# Side-chain changes in a minibinder against an Armillaria LysM protein

The target is a LysM domain-containing protein from Armillaria, possibly just one domain of it: MTKDSRVLTREGSTEYEEDTSGKHVRNSNCARKHTVVAGDNCNDISAAFNVSTFQLAHVNPAIDALCNNLQIGQVLCLGITGQDCNQTEIVMSGDSCSGIALANDIGLATLLVNNRNVNSACSNLLLDTVLCVAANIIPYT

The starting design is a 75-residue minibinder: QYEEASKELYAEIAELLVFLFAPLYIELKAEGKSEEETRKIIRKEFTEFPDEIFDEYFKAIVKEAKEELKRMGLQ

Co-folded model of the target and the binder:
């Protein structure tokens, strides 16, 4: 059993997967899951469950770039234990990377490291994108 | 374990961050900020980066800023 085991909490809220043998199977360390239902899309899932747009795509590489291949009943991982940012902001009209970073008391470099889908010019920041606004560096592998 | 993954993470994005912050370094120096004041202002943009990693970034930022100033002077 690895250290950093956390007490499991209420339904749908856990900070680590029950199986923490993690040494050989990264997928067994999924901390949070969502089963796709009719009408789901990636932005809605990201917003509803506090998972950044980058993180959702990163931990579910089977999802295509346009999120057109979700299947009802498909189980998505929302975050890997130790690599899970659940402090998020939804991009609104007029937002900028600098403005979002400032509003959350984090540095712009930190924001960009945690949201690798966004370029350094912030020119590809689309409405309804969900950004990780955590102050700590998330060690995505 | 996580430390090794973190070094690869920081190296992967280093070029983008250096090019992003070199203009800020130039601006702050043009405003008359000391090297130490400039370093502190830029450091705040690197929330929770390890100090040793930030030190390497800052050196690269200064180097790139000097290269940019040389290119501007040739215009």
């Amino acid at each position: 059993m690895t250290k950093d085991s956390r007490v499991l909490t209420r339904e749908g809220s856990t900070e680590y997967e029950e199986d923490t043998s993690g040494k050989h199977v990264r997928n067994s360390n999924c901390a949070r899951k969502h089963t796709v239902v009719a009408g789901d899309n990636c932005n809605d899932i990201s917003a509803a469950f506090n998972v950044s747009t980058f993180q959702l795509a990163h931990v579910n590489p089977a999802i295509d770039a346009l999120c057109n291949n979700l299947q009802i009943g498909q189980v998505l991982c929302l975050g890997i234990t130790g690599q899970d940012c659940n402090q998020t902001e939804i991009v609104m009209s007029g937002d900028s990377c600098s403005g979002i970073a400032l509003a959350n008391d984090i540095g712009l470099a930190t924001l960009l490291v945690n949201n690798r889908n966004v370029n350094s010019a912030c020119s590809n920041l689309l409405l309804d994108t969900v950004l990780c606004v955590a102050a700590n560096i998330i060690p995505y592998t | 374990q996580y430390e090794e993954a973190s070094k690869e993470l920081y190296a992967e994005i280093a070029e983008l961050l250096v090019f992003l912050f070199a203009p800020l370094y130039i601006e702050l120096k043009a405003e008359g900020k000391s090297e130490e004041e400039t370093r502190k202002i830029i450091r705040k943009e690197f929330t929770e980066f390890p100090d040793e990693i930030f030190d390497e970034y800052f050196k690269a930022i200064v180097k790139e800023a000097k290269e940019e100033l040389k290119r501007m002077g040739l215009q």

The site centers on a helical patch of the target made of Leu108, Ala109, Thr110, Leu112 and Val113. Around it, loops supply Gly82, Asp84, Gly107, Arg116, Ser120 and the stretch from Ala135 to Tyr140. Below, residues numbered 82 or higher are the target's, and the rest are the binder's.

All structures and binding changes here are computed predictions, with nothing observed experimentally. Each round modifies the reference, meaning the best design so far, and is compared with it.

## Round 1: Phe21Ala

For Phe21Ala, predicted affinity falls far below the reference. Phe21, in the binder's first helix, rests against Ala109. With only a methyl group there, the binder has no reliable placement, which suggests that the ring fills important space over this small target residue.

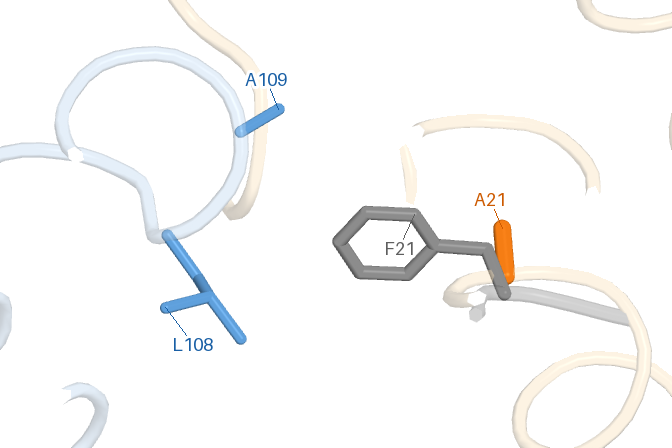
Phe21Ala overlaid on the earlier complex near Leu108 and Ala109, with the old side chain gray, the new one orange and target residues blue. Throughout, dashed lines are the polar contacts of just the one model drawn; only those that persist from model to model count as bonds in the text.

## Round 2: Leu20Glu

The bottom line on Leu20Glu is much poorer predicted binding. Leu20, also in the first helix, lies against Leu108. Glutamate touches Ser120 instead, and Thr47 loses contact with Ala135. Trading a hydrophobic partner for a charge beside Leu108 is the likely cost.

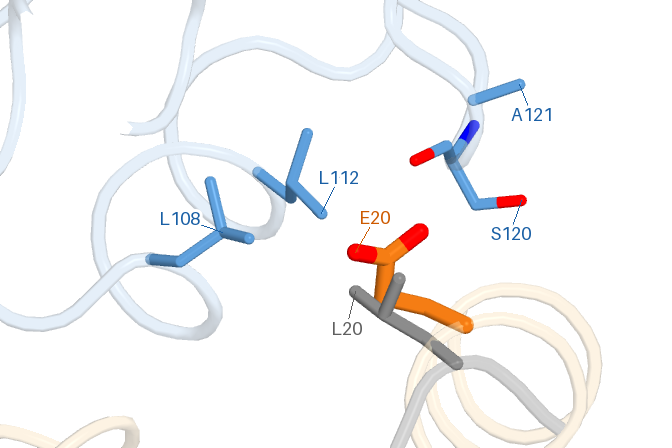
Leu20Glu with Leu108, Leu112, Ser120 and Ala121.

## Round 3: Ser6Tyr, Thr47Ile and Glu48Trp

Were the binder to take on Ser6Tyr, Thr47Ile and Glu48Trp, the expected result would be a large loss of binding. All are loop positions. Ser6 has no steady contact, Thr47 hydrogen-bonds to Thr110 and the Gly107 backbone, and Glu48 lies against Ala135 and Asn136. The variant cannot be placed reliably. Isoleucine lacks threonine's hydroxyl, but any of these substitutions could be responsible.

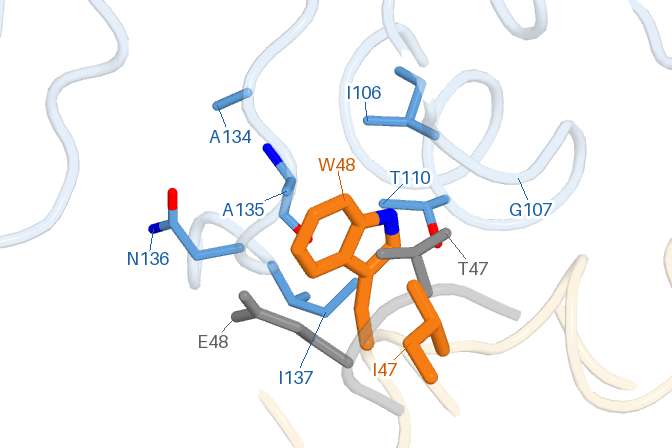
Thr47Ile and Glu48Trp overlaid on the earlier complex near Gly107, Thr110, Ala135 and Asn136.

## Round 4: Phe49Met

Relative to the reference, Phe49Met seems to strongly disfavor complex formation in the model. Phe49 reaches from the loop after the second helix to Ala109, Thr110, Val113 and Ile137. Methionine yields no dependable complex, so a flexible hydrophobic chain apparently cannot replace the flat ring.

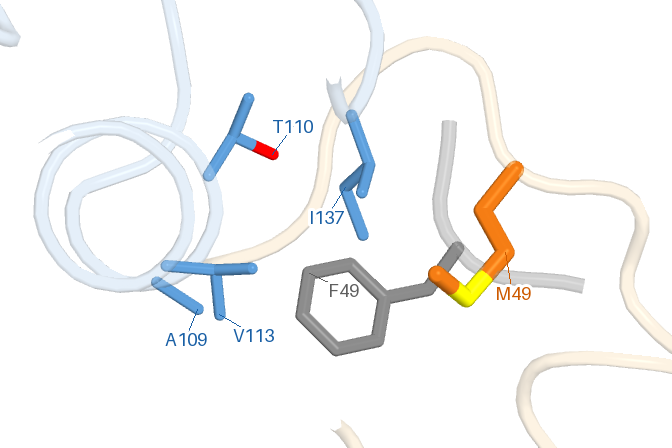
Phe49Met with Ala109, Thr110, Val113 and Ile137.

## Round 5: Phe49Tyr

Phe49Tyr brings a steep decline in predicted affinity. The ring remains, yet the binder's position becomes uncertain. The mostly nonpolar pocket may lack room or a partner for the hydroxyl. Together with methionine, this points to a need for both shape and nonpolar character.

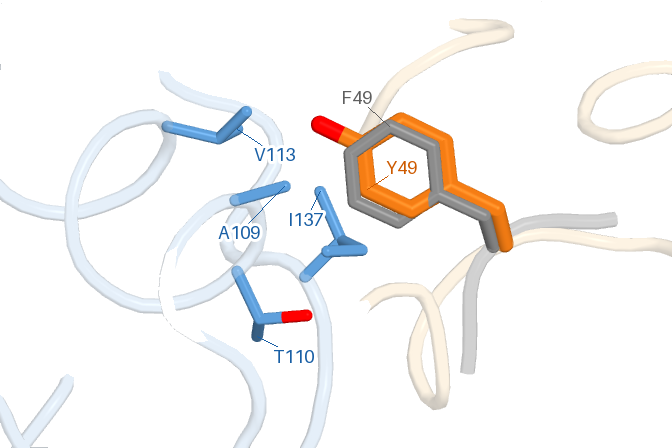
Phe49Tyr overlaid on the earlier complex near Ala109, Thr110, Val113 and Ile137.

## Round 6: Glu45Ser

For Glu45Ser, the verdict is far poorer predicted binding. Glu45, in the second helix, makes backbone-to-backbone hydrogen bonds with Leu108, Ala109 and Thr110, and its side chain also bonds to the Leu108 backbone. The serine variant has no trustworthy arrangement. Perhaps this short residue, a weaker helix former, holds the backbone less well.

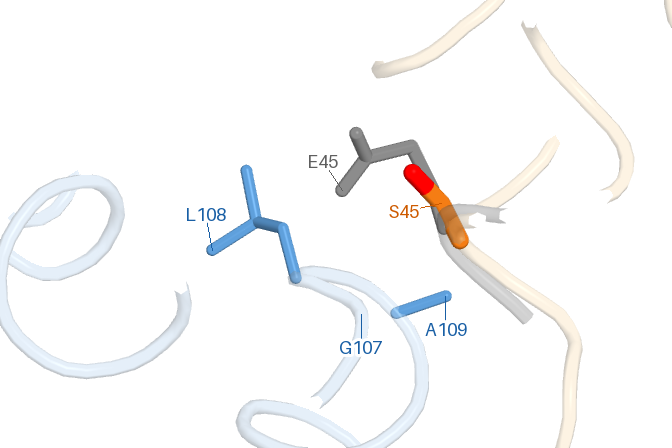
Glu45Ser overlaid on the earlier complex near Gly107, Leu108 and Ala109.

## Round 7: Phe46Thr

If the binder adopted Phe46Thr, predicted binding would drop sharply. Phe46 is a loop residue that leans on Ala109, and with threonine the model finds no convincing complex. The large nonpolar ring may both cover Ala109 and brace the loop.

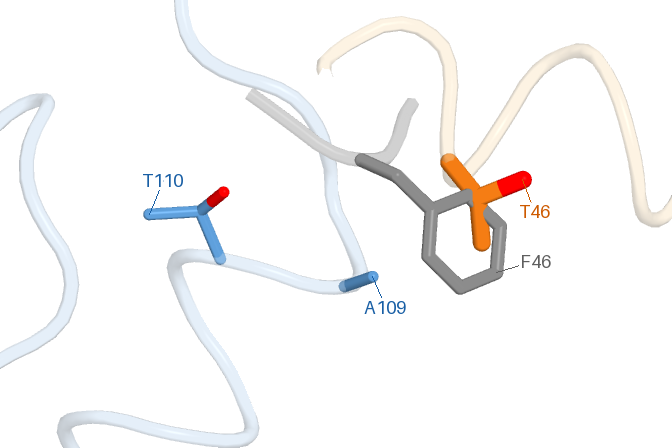
Phe46Thr with Ala109 and Thr110.

## Round 8: Glu3Pro, Leu9Ser and Glu48Asn

Compared with the reference, Glu3Pro, Leu9Ser and Glu48Asn together favor the modelled complex. Near the N-terminus, Pro3 meets Pro139, whereas Glu3 had no steady partner. In the first helix, Ser9 exchanges leucine's contacts with Val113 and Arg116 for a hydrogen bond to Arg116.

Asn48 hydrogen-bonds to the Ala135 backbone, a natural role for an amide, where glutamate merely lay against Ala135 and Asn136. Thr47 loses its Ala135 contact. The credit cannot be divided, and all three substitutions enter the new reference.

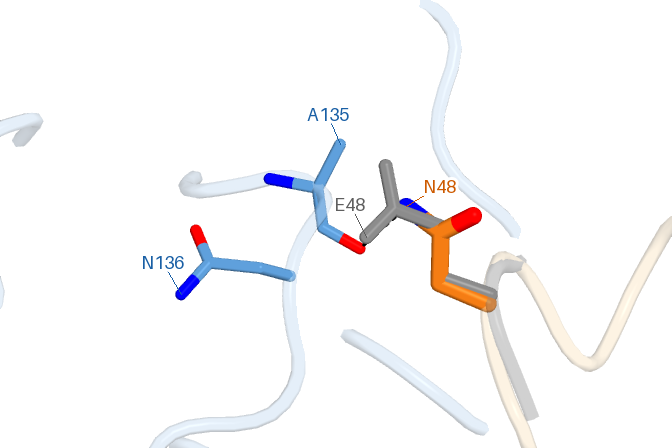
Glu48Asn with Ala135 and Asn136.

## Round 9: Leu16Glu

With Leu16Glu, predicted affinity improves on the reference. Leu16, in the first helix, only grazes Ser120, while glutamate settles against it. The backbone bond from Glu45 to Thr110, seen in the starting design, also reappears. A polar side chain plausibly suits this polar edge of the site. Glu16 is carried forward.

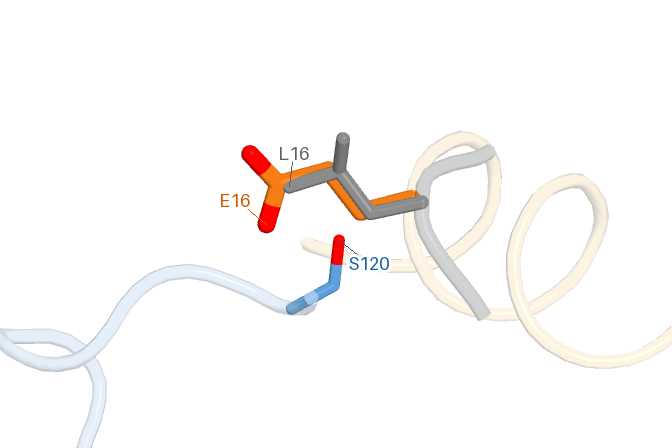
Leu16Glu with Ser120.

## Round 10: Glu16Ala, Phe46Ala and Phe49Tyr

Glu16Ala, Phe46Ala and Phe49Tyr add up to much poorer predicted binding. They shorten the side chain beside Ser120, remove a ring from Ala109 and put a hydroxyl in the Phe49 pocket. No reliable complex emerges. Phe49Tyr was damaging alone, so the roles of the alanines are unclear.

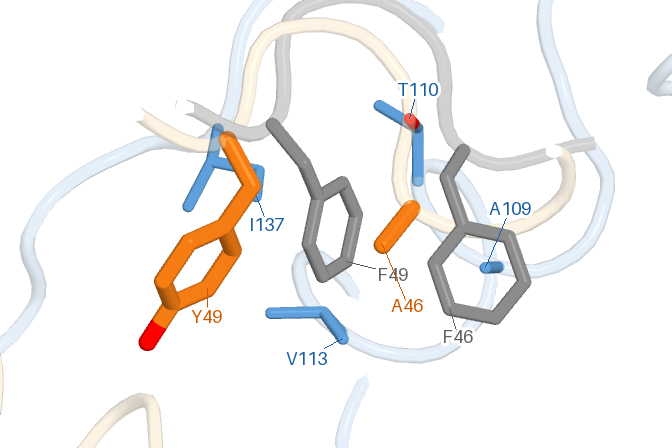
Phe49Tyr and Phe46Ala with Ala109, Thr110, Val113 and Ile137.

## Round 11: Leu17Met, Phe46Met and Phe49Tyr

Were Leu17Met, Phe46Met and Phe49Tyr introduced together, a large loss of binding would be expected. Leu17, in the first helix, contacts Ala109 and Leu112, so every altered position borders Ala109. Placement is again uncertain. With Tyr49 present, neither methionine can be judged separately.

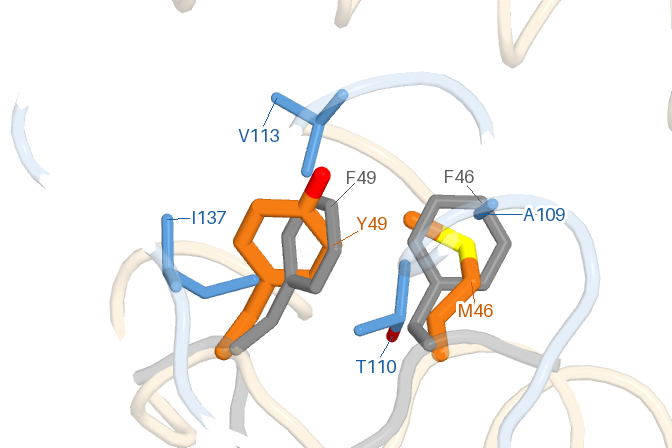
Phe49Tyr and Phe46Met overlaid on the earlier complex near Ala109, Thr110, Val113 and Ile137.

## Round 12: Phe19Lys

Against the reference, Phe19Lys seems to leave predicted complex formation about the same. Neither side chain at this first-helix position steadily touches the target, which probably explains the tolerance. Ala5 loses contact with Pro139 at no evident cost. The reference keeps Phe19.

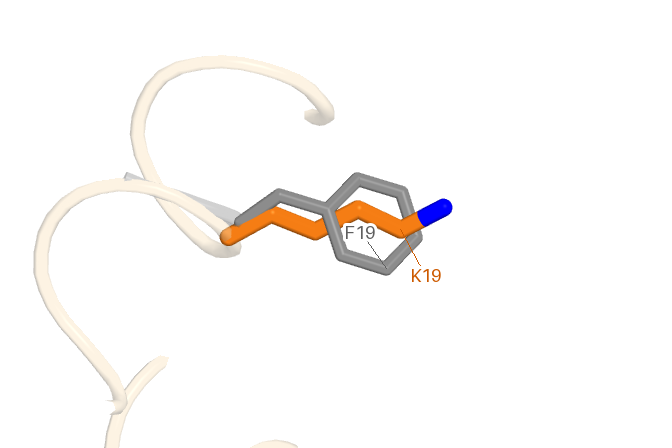
Phe19Lys, with no target residue close enough to draw.

## Round 13: Phe46His

Predicted affinity with Phe46His declines sharply from the reference. Histidine touches Ala109 just as phenylalanine does, so the contacts do not explain the result. Like threonine, it is smaller and more polar, suggesting that this position needs hydrophobic bulk.

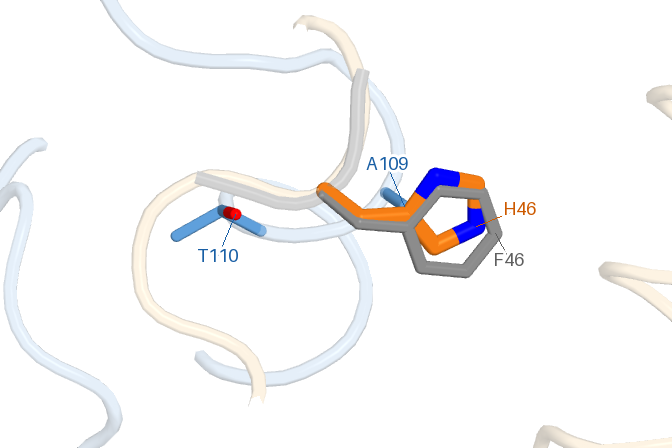
Phe46His with Ala109 and Thr110.

## Round 14: Glu45Tyr

The upshot of Glu45Tyr is poorer predicted binding. Backbone bonds to Leu108 and Ala109 survive, but the bond to Thr110 and the side-chain bond to Leu108 disappear. Ser9 gains a backbone bond to Arg116. A bulky ring may sit awkwardly where the two backbones meet.

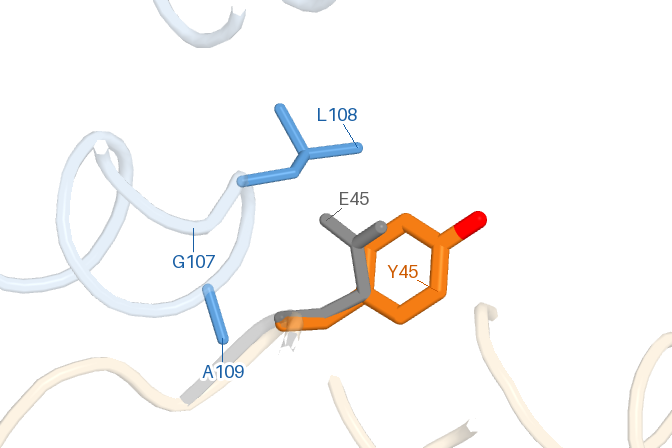
Glu45Tyr with Gly107, Leu108 and Ala109.

## Round 15: Glu45Leu

Should the binder take on Glu45Leu, the model expects a loss of binding. Leucine keeps and loses the same bonds as tyrosine, while the binder shifts and Phe21 gains contact with Leu108. Leucine forms helices well, so helix preference alone cannot account for this position.

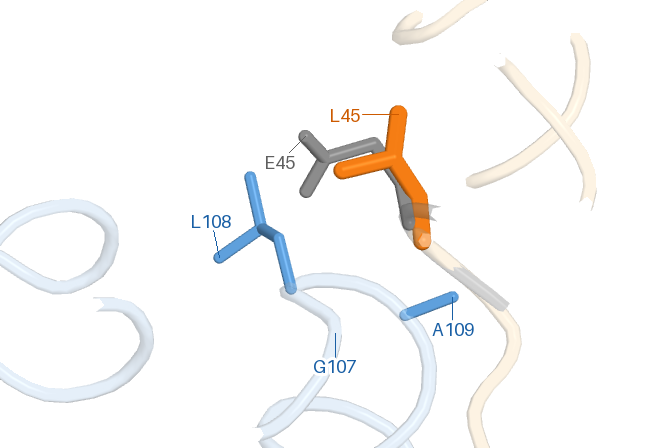
Glu45Leu with Gly107, Leu108 and Ala109.

## Round 16: Ser9Ile

Relative to the reference, Ser9Ile appears to favor the computed complex. Ser9, by now hydrogen-bonded to the Tyr140 backbone, gives way to an isoleucine nestled against Arg116 and Pro139. Ala5 gains contact with Ile137, while Glu45 loses its Thr110 bond. Covering the proline ring and arginine's aliphatic stem is probably worth more than serine's hydrogen bond. Ile9 joins the reference.

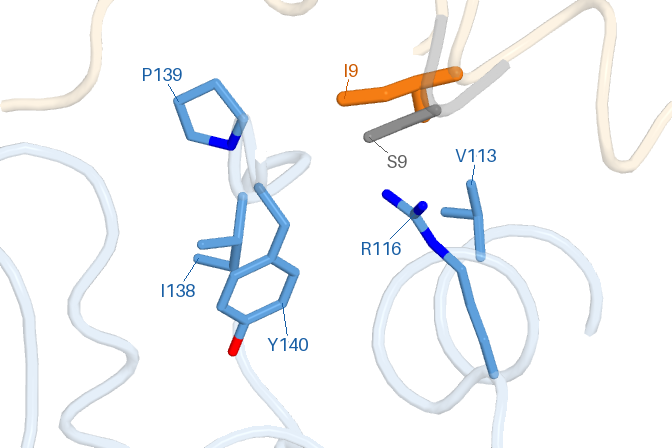
Ser9Ile with Val113, Arg116, Ile138, Pro139 and Tyr140.

## Round 17: Glu12Asp, Leu20Phe and Asn48Gly

For Glu12Asp, Leu20Phe and Asn48Gly, predicted affinity shows no real departure from the reference. In the first helix, the shorter Asp12 loses the salt bridge to Arg116, while Phe20 preserves leucine's contacts with Leu108 and Ser120. Gly48 gives up the Ala135 hydrogen bond, and Phe49 loses contact with Thr110, but Glu16 gains hydrogen bonds to Ser120. Gains and losses may cancel, and the substitutions are not kept.

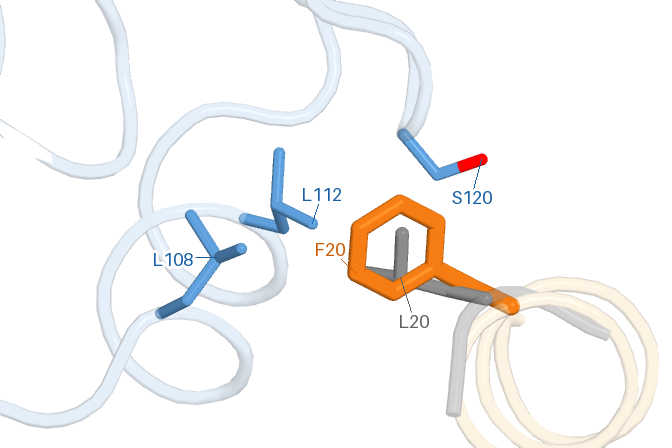
Leu20Phe with Leu108, Leu112 and Ser120.

## Round 18: Tyr2Thr, Leu20Ile and Lys44Ala

The net effect of Tyr2Thr, Leu20Ile and Lys44Ala is poorer predicted binding. In the N-terminal loop, Tyr2 spans Gly82, Asp84, Asn136, Ile138 and Pro139 and hydrogen-bonds to the Asp84 backbone. Threonine keeps none of this, and Pro3 and Ala5 lose contacts too.

Ile20 retains Ser120 but misses Leu108, while Glu16 gains contact with Ser120. Position 44, in the second helix, only brushes Gly107 either way. The lost N-terminal contacts are a plausible cause, though Ile20 could contribute.

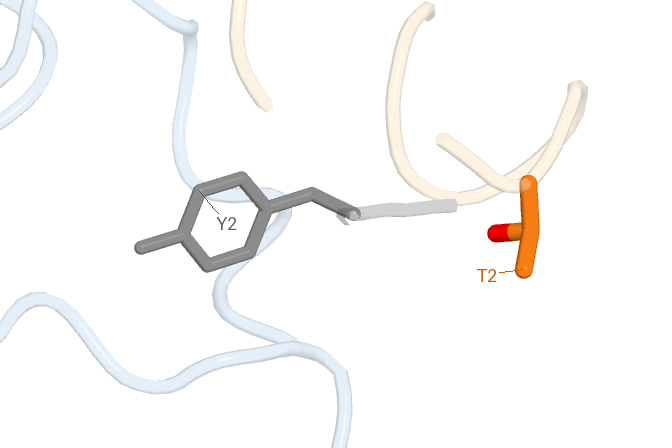
Tyr2Thr with the old binder overlaid on the new complex and no target residue close enough to draw.

## Round 19: Glu45Arg

Were the binder to carry Glu45Arg, predicted binding would be essentially unchanged. Arginine keeps the backbone bonds to Leu108 and Ala109 but loses the side-chain bond, so neither that bond nor negative charge looks essential. Length, flexibility and a polar tip may be what separate glutamate and arginine from serine, tyrosine and leucine. Glu45 stays.

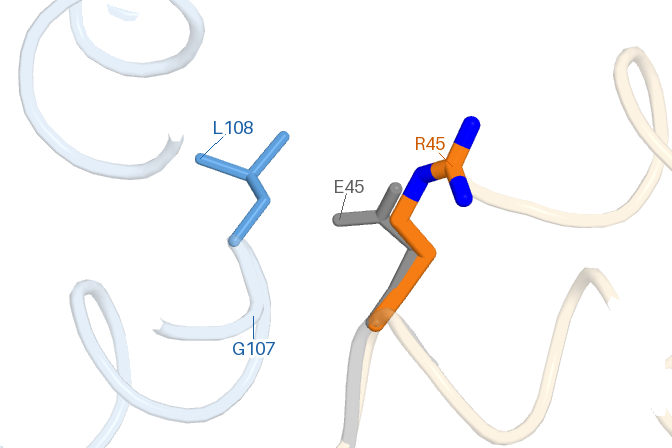
Glu45Arg with Gly107 and Leu108.

## The final design

The best design is the one from round 16: QYPEASKEIYAEIAEELVFLFAPLYIELKAEGKSEEETRKIIRKEFTNFPDEIFDEYFKAIVKEAKEELKRMGLQ

It differs from the start by Glu3Pro, Leu9Ile, Leu16Glu and Glu48Asn. Its predicted binding is far better, and its interface is modelled with confidence.

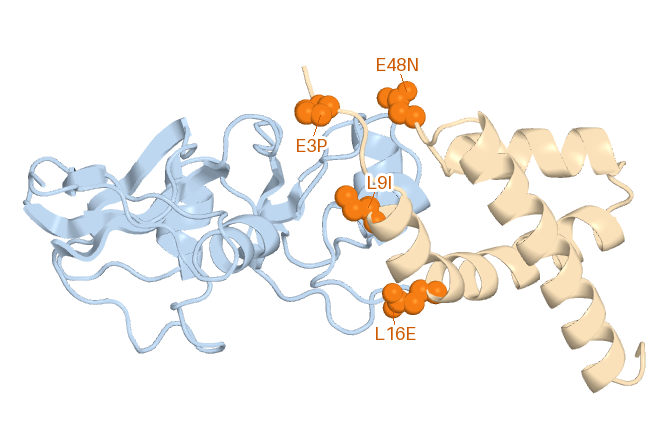
The final complex, with the target pale blue, the binder pale orange and side chains that differ from the start as orange spheres.

## What this target wants from a binder

The predictions favor a hydrophobic center around the target's Ala109, with phenylalanine at binder positions 21, 46 and 49. Tyr10, Ile13 and Leu17 extend that surface, though none was tested alone. Position 20 appears to need a nonpolar side chain that reaches Leu108. Position 45 bonds through its backbone and does best with a long, charged side chain, while neighboring Thr47 adds hydrogen bonds.

Around the edges, the predictions favor isoleucine over serine at 9, beside Arg116 and Pro139, and glutamate over leucine at 16, near Ser120, although that contact is not steady in the final complex. Tyr2, Pro3, Glu12 and Asn48 make plausible contacts but were changed only in combinations. Position 19 tolerates lysine.

The substitutions to avoid, by these predictions, are smaller or more polar replacements for the central phenylalanines, including tyrosine at 49, along with glutamate at 20 and serine, tyrosine or leucine at 45.